The surface this binder covers is mostly helical, with loops around its rim. It is crowded with charged side chains of both signs, and between them lie a few alanines and other nonpolar residues. It belongs to a RidA/YER057c/UK114 family protein from Pseudomonadota, and the binder is an 86-residue minibinder that lays two helices across it.

Here is the target: MKHIDNNGRRSRAVVANGAVYLGGQVANDWDGDITAQTRETLARIDAVLKEAGSSRNKLVQATIWLKTMDDYDAMNAVWDAWIDKERAPARMCGVTEMADERIRIEIIGIATC

And here is the starting binder: HMTLPEARAEFENLKRQFQRRAELLDLASARWEAVKAAVRQGQDTPEAQQEIEALEARMDELVAQEVVLDRQLRAMSRLIHELENA

Structure prediction before any mutation:
Amino acid sequence: MKHIDNNGRRSRAVVANGAVYLGGQVANDWDGDITAQTRETLARIDAVLKEAGSSRNKLVQATIWLKTMDDYDAMNAVWDAWIDKERAPARMCGVTEMADERIRIEIIGIATC
Amino acid sequence: HMTLPEARAEFENLKRQFQRRAELLDLASARWEAVKAAVRQGQDTPEAQQEIEALEARMDELVAQEVVLDRQLRAMSRLIHELENA
Repeated sequence: MKHIDNNGRRSRAVVANGAVYLGGQVANDWDGDITAQTRETLARIDAVLKEAGSSRNKLVQATIWLKTMDDYDAMNAVWDAWIDKERAPARMCGVTEMADERIRIEIIGIATC
Repeated sequence: HMTLPEARAEFENLKRQFQRRAELLDLASARWEAVKAAVRQGQDTPEAQQEIEALEARMDELVAQEVVLDRQLRAMSRLIHELENA
């Protein structure tokens, strides 16, 4: 079992039994609009998946939390360019309160490796 | 050795560098999906396949750069936290 960026409270990702379990991913810059935050969040997912020996086309499940459904179409525009449509993961999208009011999106996922 | 203002300035610089790679990756990914869509619609040519391969290599290179930048951002974030609590 491998823990990526474990800070004692949580790991950014855990590798176990041929799978990668992502913790919640958010952008580094919370002042950006939904397009910028989605772009950066997905780039951070790419980075942590590569570190875990995986990639975006091995993503099997994604949970997308938005601050508001007003952002749904703009988020999907970025997502649709990012995903391999032949290998789209199982996906859920919902609304939740965020840890900081500036955070517009948080993504959790599971990938094979 | 690094002061708090220097660490904060470097953190902002690293954020800009990461954002730039994320923008380049988004553009490459959008082109990659567009070429793949054309292939699915019957425009499967050697040129299209070569472009897909080149885009995938470029995207992998950008992701590798983002791995490095992300590690640097996390290290700088820890340093800033330590300096703020010194």

The binder's first helix runs from the target's Asn28 and Asp29, past Arg39, to the loop around Asp84. Its second helix follows the target's Lys50, Ala47 and Ala43 toward Arg12 and Asp5. Each design below makes one or more replacements in the incumbent, the best design so far, and is ranked against it. All structures and changes in binding here are predicted, not measured.

The first design carries E33N, and it is predicted to bind more tightly than the starting binder. On the binder's first helix, Glu33 rests against the target's Lys85. Asn33 instead hydrogen bonds to the target's backbone at Asp80, Ala81 and Ile83, where a helix gives way to a loop. Helix ends like this often expose carbonyl oxygens, and an asparagine amide can donate hydrogen bonds to them where a charged glutamate cannot. That is the likely source of the gain, and this design becomes the incumbent.

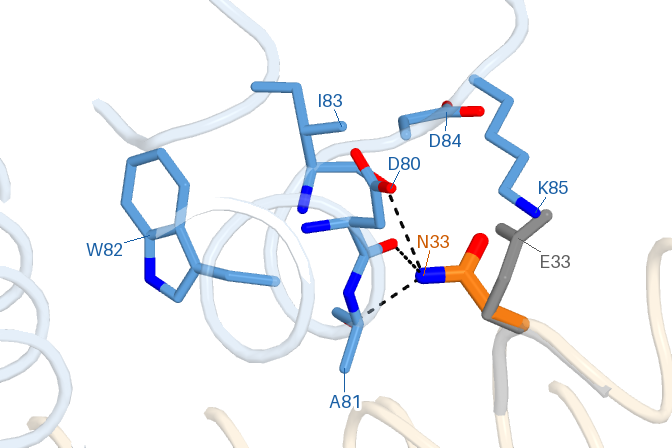
E33N beside the target's Asp80 through Lys85, with the old side chain in gray, the new one in orange and target residues in blue. These views use one predicted model apiece and draw its polar contacts as dashes; the text counts only contacts that most of the models share.

Under F18V, K36R and V63L together, the interface is expected to become much weaker. The binder's Phe18 covers the target's Glu40, Ala43 and Arg44, while the smaller valine reaches only Glu40. Arginine at binder position 36 keeps the salt bridge to the target's Asp84 and adds one to Glu86. On the second helix, Leu63 meets the target's Asp46 and Lys50 just as valine does. Lost aromatic packing or the added bulk of leucine could be responsible, but this design cannot separate them. None of the replacements is kept.

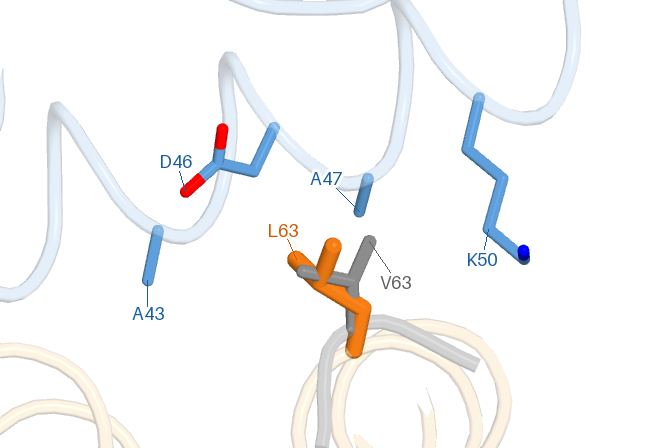
V63L with the target's Ala43, Asp46, Ala47 and Lys50.

For V63F alone, the predicted change in binding is a large decrease. The binder's Val63 sits against the target's Asp46 and Lys50, a helical turn apart. With phenylalanine there, the binder cannot be placed reliably on the target, so there are no new contacts to inspect. A reasonable guess is that the helices lie too close at this spot to admit a ring. Valine stays.

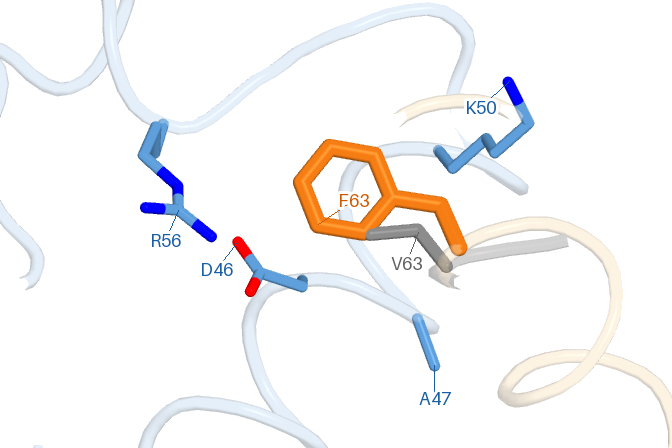
V63F with the target's Asp46, Ala47, Lys50 and Arg56.

The modelled effect of D26W is favorable for binding. Asp26, on the binder's first helix, forms a salt bridge with the target's Arg39. Tryptophan gives up that charge pairing but still lies against Arg39, extends to the target's Val78 and Ala81, and hydrogen bonds to the backbone of Val78. An indole seems well suited here, with a broad face to cover nonpolar surface and an NH to offer a carbonyl. Nearby, the binder's Leu25 settles onto the target's Ala43 and Asp46, while its Ala22 and Glu23 draw away from the target's Arg39. Trp26 joins Asn33 in the incumbent.

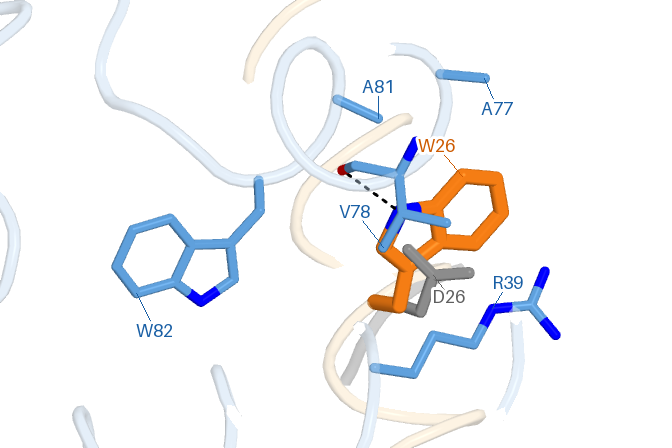
D26W with the target's Arg39, Ala77, Val78, Ala81 and Trp82.

As far as binding the target goes, the combination of A30G, N33E and R40K is predicted to be highly detrimental. In the incumbent, Ala30 grazes the target's Ala81, Asn33 bonds to the target's backbone, and Arg40 pairs with the target's Glu86. The new design yields no trustworthy arrangement of the complex. Returning to glutamate undoes a replacement that helps on its own, and glycine tends to destabilize helices, so both are suspects, though the share of each replacement is unknown. The incumbent stands.

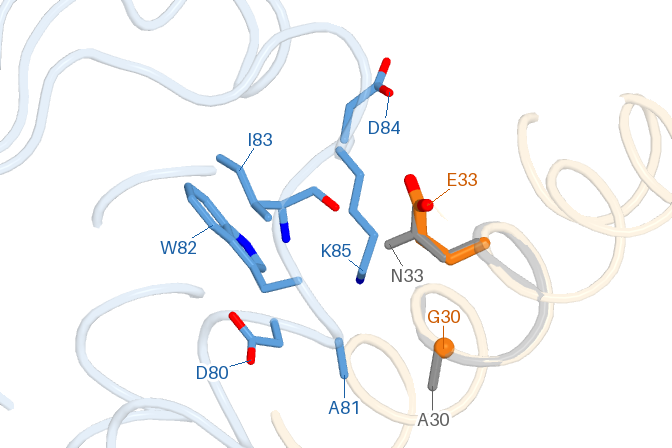
N33E and A30G beside the target's Asp80 through Lys85.

With V63Y, the binder is predicted to hold on far more loosely than the incumbent. Tyrosine touches the same target residues as valine, Asp46 and Lys50. Elsewhere, the binder's Leu25 leaves the target's Ala43, and the binder's Lys36 loses its salt bridges to the target's Asp84 and Glu86. Leucine, phenylalanine and tyrosine at position 63 all appear in much poorer designs, the aromatics as lone replacements, which suggests that space here is tight. Val63 is retained.

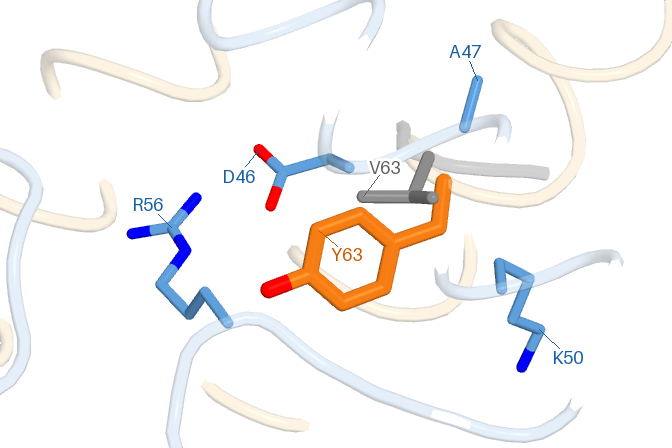
V63Y with the target's Asp46, Ala47, Lys50 and Arg56.

Under F18H, the modelled interface becomes neither stronger nor weaker. Like phenylalanine, histidine lies against the target's Glu40 and Arg44. It loses touch with the target's Ala43 but hydrogen bonds to Asn28 and Glu40, while the binder's Gln19 gives up its hydrogen bond to the target's Asp29. A polar ring can apparently stand in for a nonpolar one, perhaps because the new bonds only repay what is lost. The incumbent keeps Phe18.

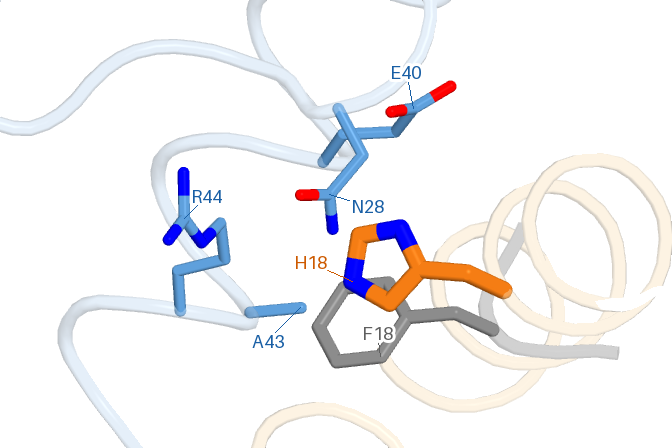
F18H with the target's Asn28, Glu40, Ala43 and Arg44.

For A64D, the computed change in binding is essentially none. Ala64, on the binder's second helix, only brushes the target's Lys50, and aspartate turns that into a salt bridge. This lysine already has a partner in the binder's Asp60, so another may add little. The binder's Leu25 and Lys36 also lose the same contacts as under V63Y, which implies that those losses alone do not explain the tyrosine result. A64D is not carried forward.

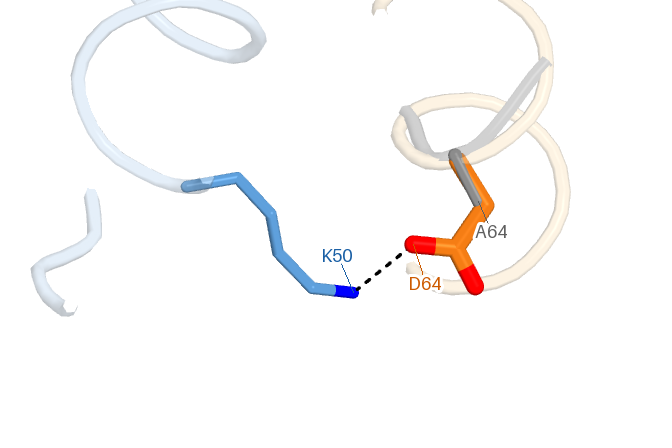
A64D with the target's Lys50.

The joint effect of Q19N, N33S and D60V is predicted to be strongly unfavorable for binding. At binder position 19, shortening glutamine to asparagine trades a hydrogen bond with the target's Asp29 for contact with Glu40. Serine at position 33 loses the backbone hydrogen bonds and only skims the target's Ala81 and Lys85. Valine at position 60 drops the salt bridge to the target's Lys50 and finds no lasting substitute. Polar contacts disappear at separate sites at once, so no single replacement can take the blame, and all are set aside.

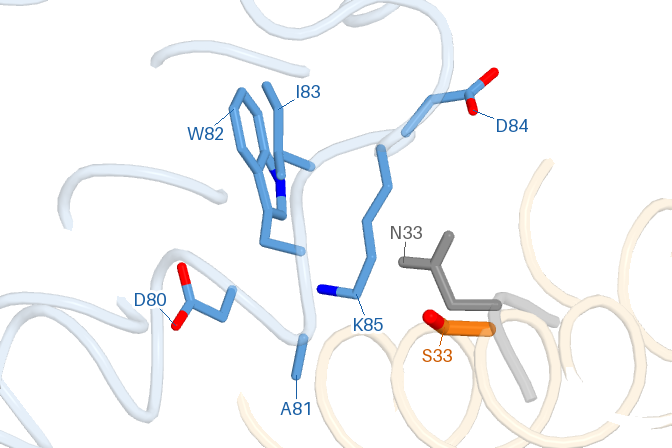
N33S beside the target's Asp80 through Lys85.

As far as predicted binding goes, E66I is neutral. Glutamate and isoleucine at this position on the binder's second helix both rest on the target's Ala43. A nonpolar side chain might seem the better neighbor for an alanine, but the carbon stem of glutamate may already do the job. The incumbent is unchanged.

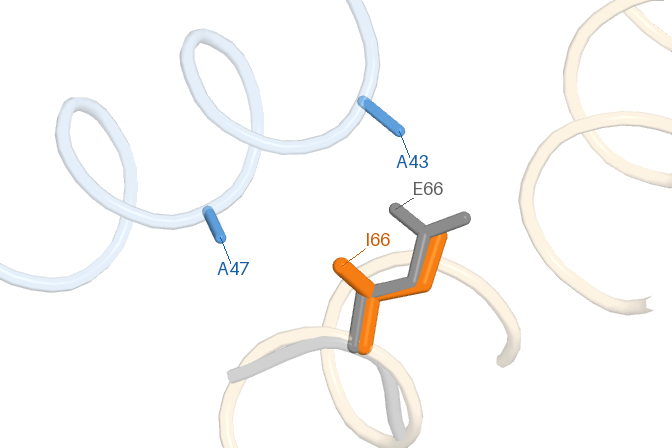
E66I with the target's Ala43 and Ala47.

With R71K, the binder is expected to be on par with the incumbent. Arg71, on its second helix, forms a salt bridge with the target's Glu51. Lysine preserves that bridge and also reaches the target's Asp5, while the binder's Val67 slips off the target's Glu51. Either positive side chain seems to serve at this acidic spot, and the incumbent holds its place.

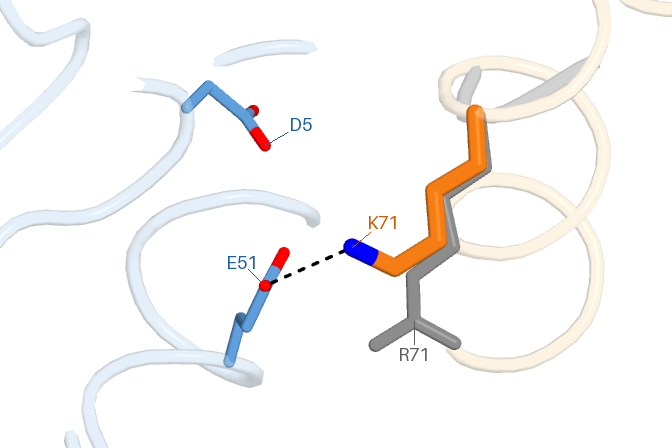
R71K with the target's Asp5 and Glu51.

Under L73Q, the interface is predicted to stay about as strong as it is. The binder's Leu73 makes only glancing contact with the target's Asn28, and glutamine forms a hydrogen bond to it. A bond near the edge of an interface often just replaces one to water, which may be why it earns nothing here. Leucine remains.

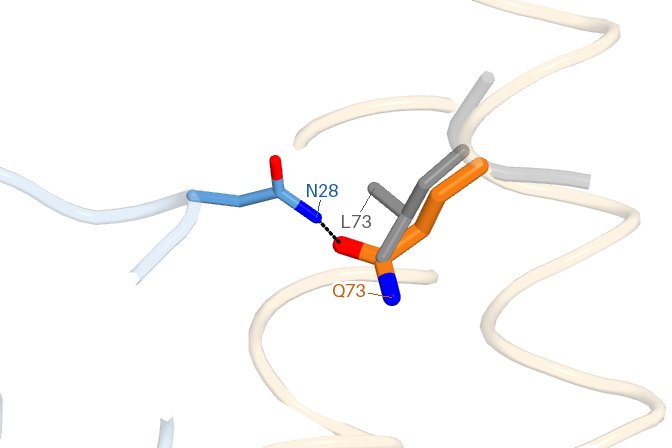
L73Q with the target's Asn28.

For K15R, F18E and L25K together, the prediction is a steep decrease in binding. All three sit on the binder's first helix, where Lys15 meets the target's Asn28 and Asp29, Phe18 covers the target's Glu40, Ala43 and Arg44, and Leu25 lies on the target's Ala43 and Asp46. No dependable model of the new complex emerges, so any explanation rests on chemistry alone. Two nonpolar side chains become charged, and the new glutamate would sit near the target's Glu40, where it could be repelled. The design is dropped.

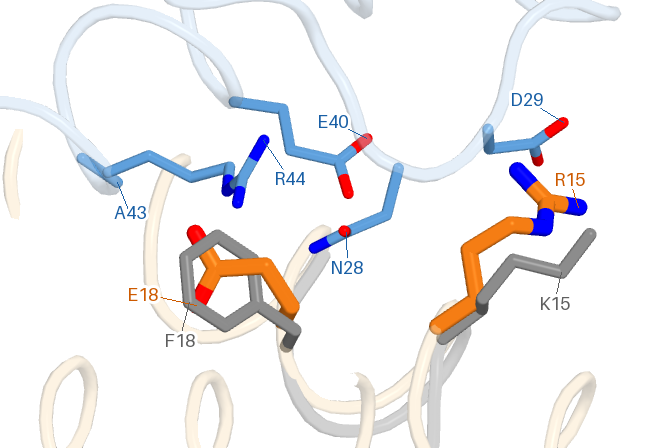
K15R and F18E, with the variant laid onto the earlier design's pose, beside the target's Asn28, Asp29, Glu40, Ala43 and Arg44.

The computed effect of K15N, D70W and R74Q is unfavorable for binding. The binder's Asp70 forms salt bridges with the target's Arg12 and Arg44, and tryptophan lies against both without balancing their charge. Glutamine at binder position 74 removes a positive charge from near those arginines, but also loses the salt bridge to the target's Asp5. Asparagine at position 15 scarcely reaches the target's Asn28 and Asp29, which lysine leans on. The lost charge pairs are a plausible cause, though none is tested alone, and the incumbent stays.

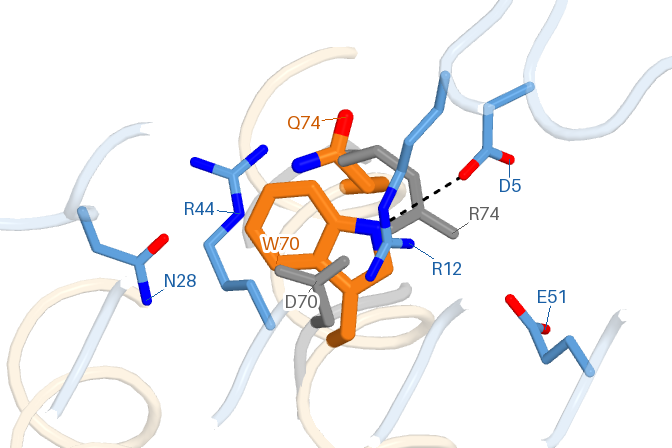
D70W and R74Q with the target's Asp5, Arg12, Asn28, Arg44 and Glu51.

Where binding the target is concerned, S29V is predicted to be severely detrimental. Ser29, on the binder's first helix between Trp26 and Asn33, hydrogen bonds to the target's Arg56. Valine presses against the target's Arg56 and Trp82 but has no hydroxyl to offer. It probably leaves the arginine short of a polar partner while forcing a branched side chain into a small space. Serine is kept.

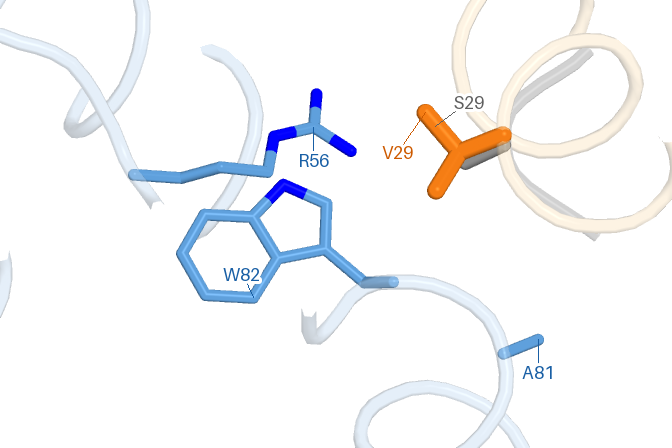
S29V with the target's Arg56, Ala81 and Trp82.

With Q19G, E66I and R71K combined, the binder is predicted to be tighter than the incumbent. Glycine at position 19 gives up the hydrogen bond to the target's Asp29 and hardly meets Glu40. The binder's Ile66 and Lys71 keep their predecessors' target partners, Ala43 and Glu51 respectively. Around the glycine, the binder's Phe18 gains the target's Asn28, its Ala22 gains the target's Glu40, and its Glu23 pairs with the target's Arg39. Similar shifts occur in neutral designs, so the contacts do not really explain the gain. Since E66I and R71K are each neutral alone, either Q19G or the combination is probably responsible. All three replacements are kept.

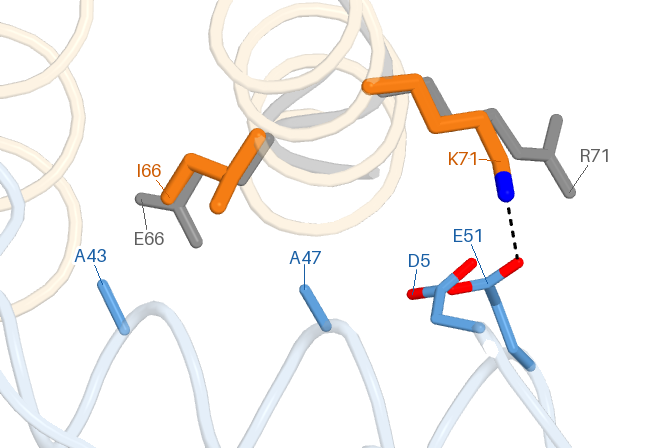
E66I and R71K with the target's Asp5, Ala43, Ala47 and Glu51.

This design is the best of the series. It differs from the start by Q19G, D26W, E33N, E66I and R71K, ranks far above it in predicted binding, and has a confidently modelled interface.

Here is its sequence: HMTLPEARAEFENLKRQFGRRAELLWLASARWNAVKAAVRQGQDTPEAQQEIEALEARMDELVAQIVVLDKQLRAMSRLIHELENA

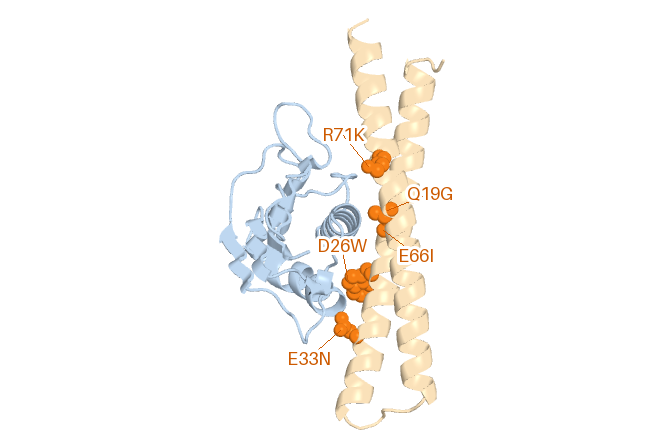
The whole final complex, with the target in pale blue, the binder in pale orange and the side chains that differ from the start as orange spheres.

So what does this target want from a binder? On the first helix, the predictions favor tryptophan at 26, spanning the target's Arg39, Val78 and Ala81, and asparagine at 33, bonding to the backbone of the target's Ala81 and Ile83. Between them they favor a small hydrogen-bonding serine at 29, facing the target's Arg56. Position 18 does about equally well with a phenylalanine or histidine ring, and the best design has leucine at 25 and glycine at 19, though neither is tested in isolation.

On the second helix, the predictions favor a compact valine at 63, against the target's Asp46 and Lys50. Position 66 accepts glutamate or isoleucine, and 71 accepts arginine or lysine. With less certainty, because the evidence comes from grouped replacements, they also favor matched charges: aspartate at 60 for the target's Lys50, aspartate at 70 for its Arg12 and Arg44, and arginine at 74 for its Asp5.

The choices to avoid are an aromatic ring at 63, valine at 29, glutamate at 33 and probably charged side chains at 18 and 25. An extra salt bridge or hydrogen bond at the margins, as at 64 or 73, brings no predicted gain by itself.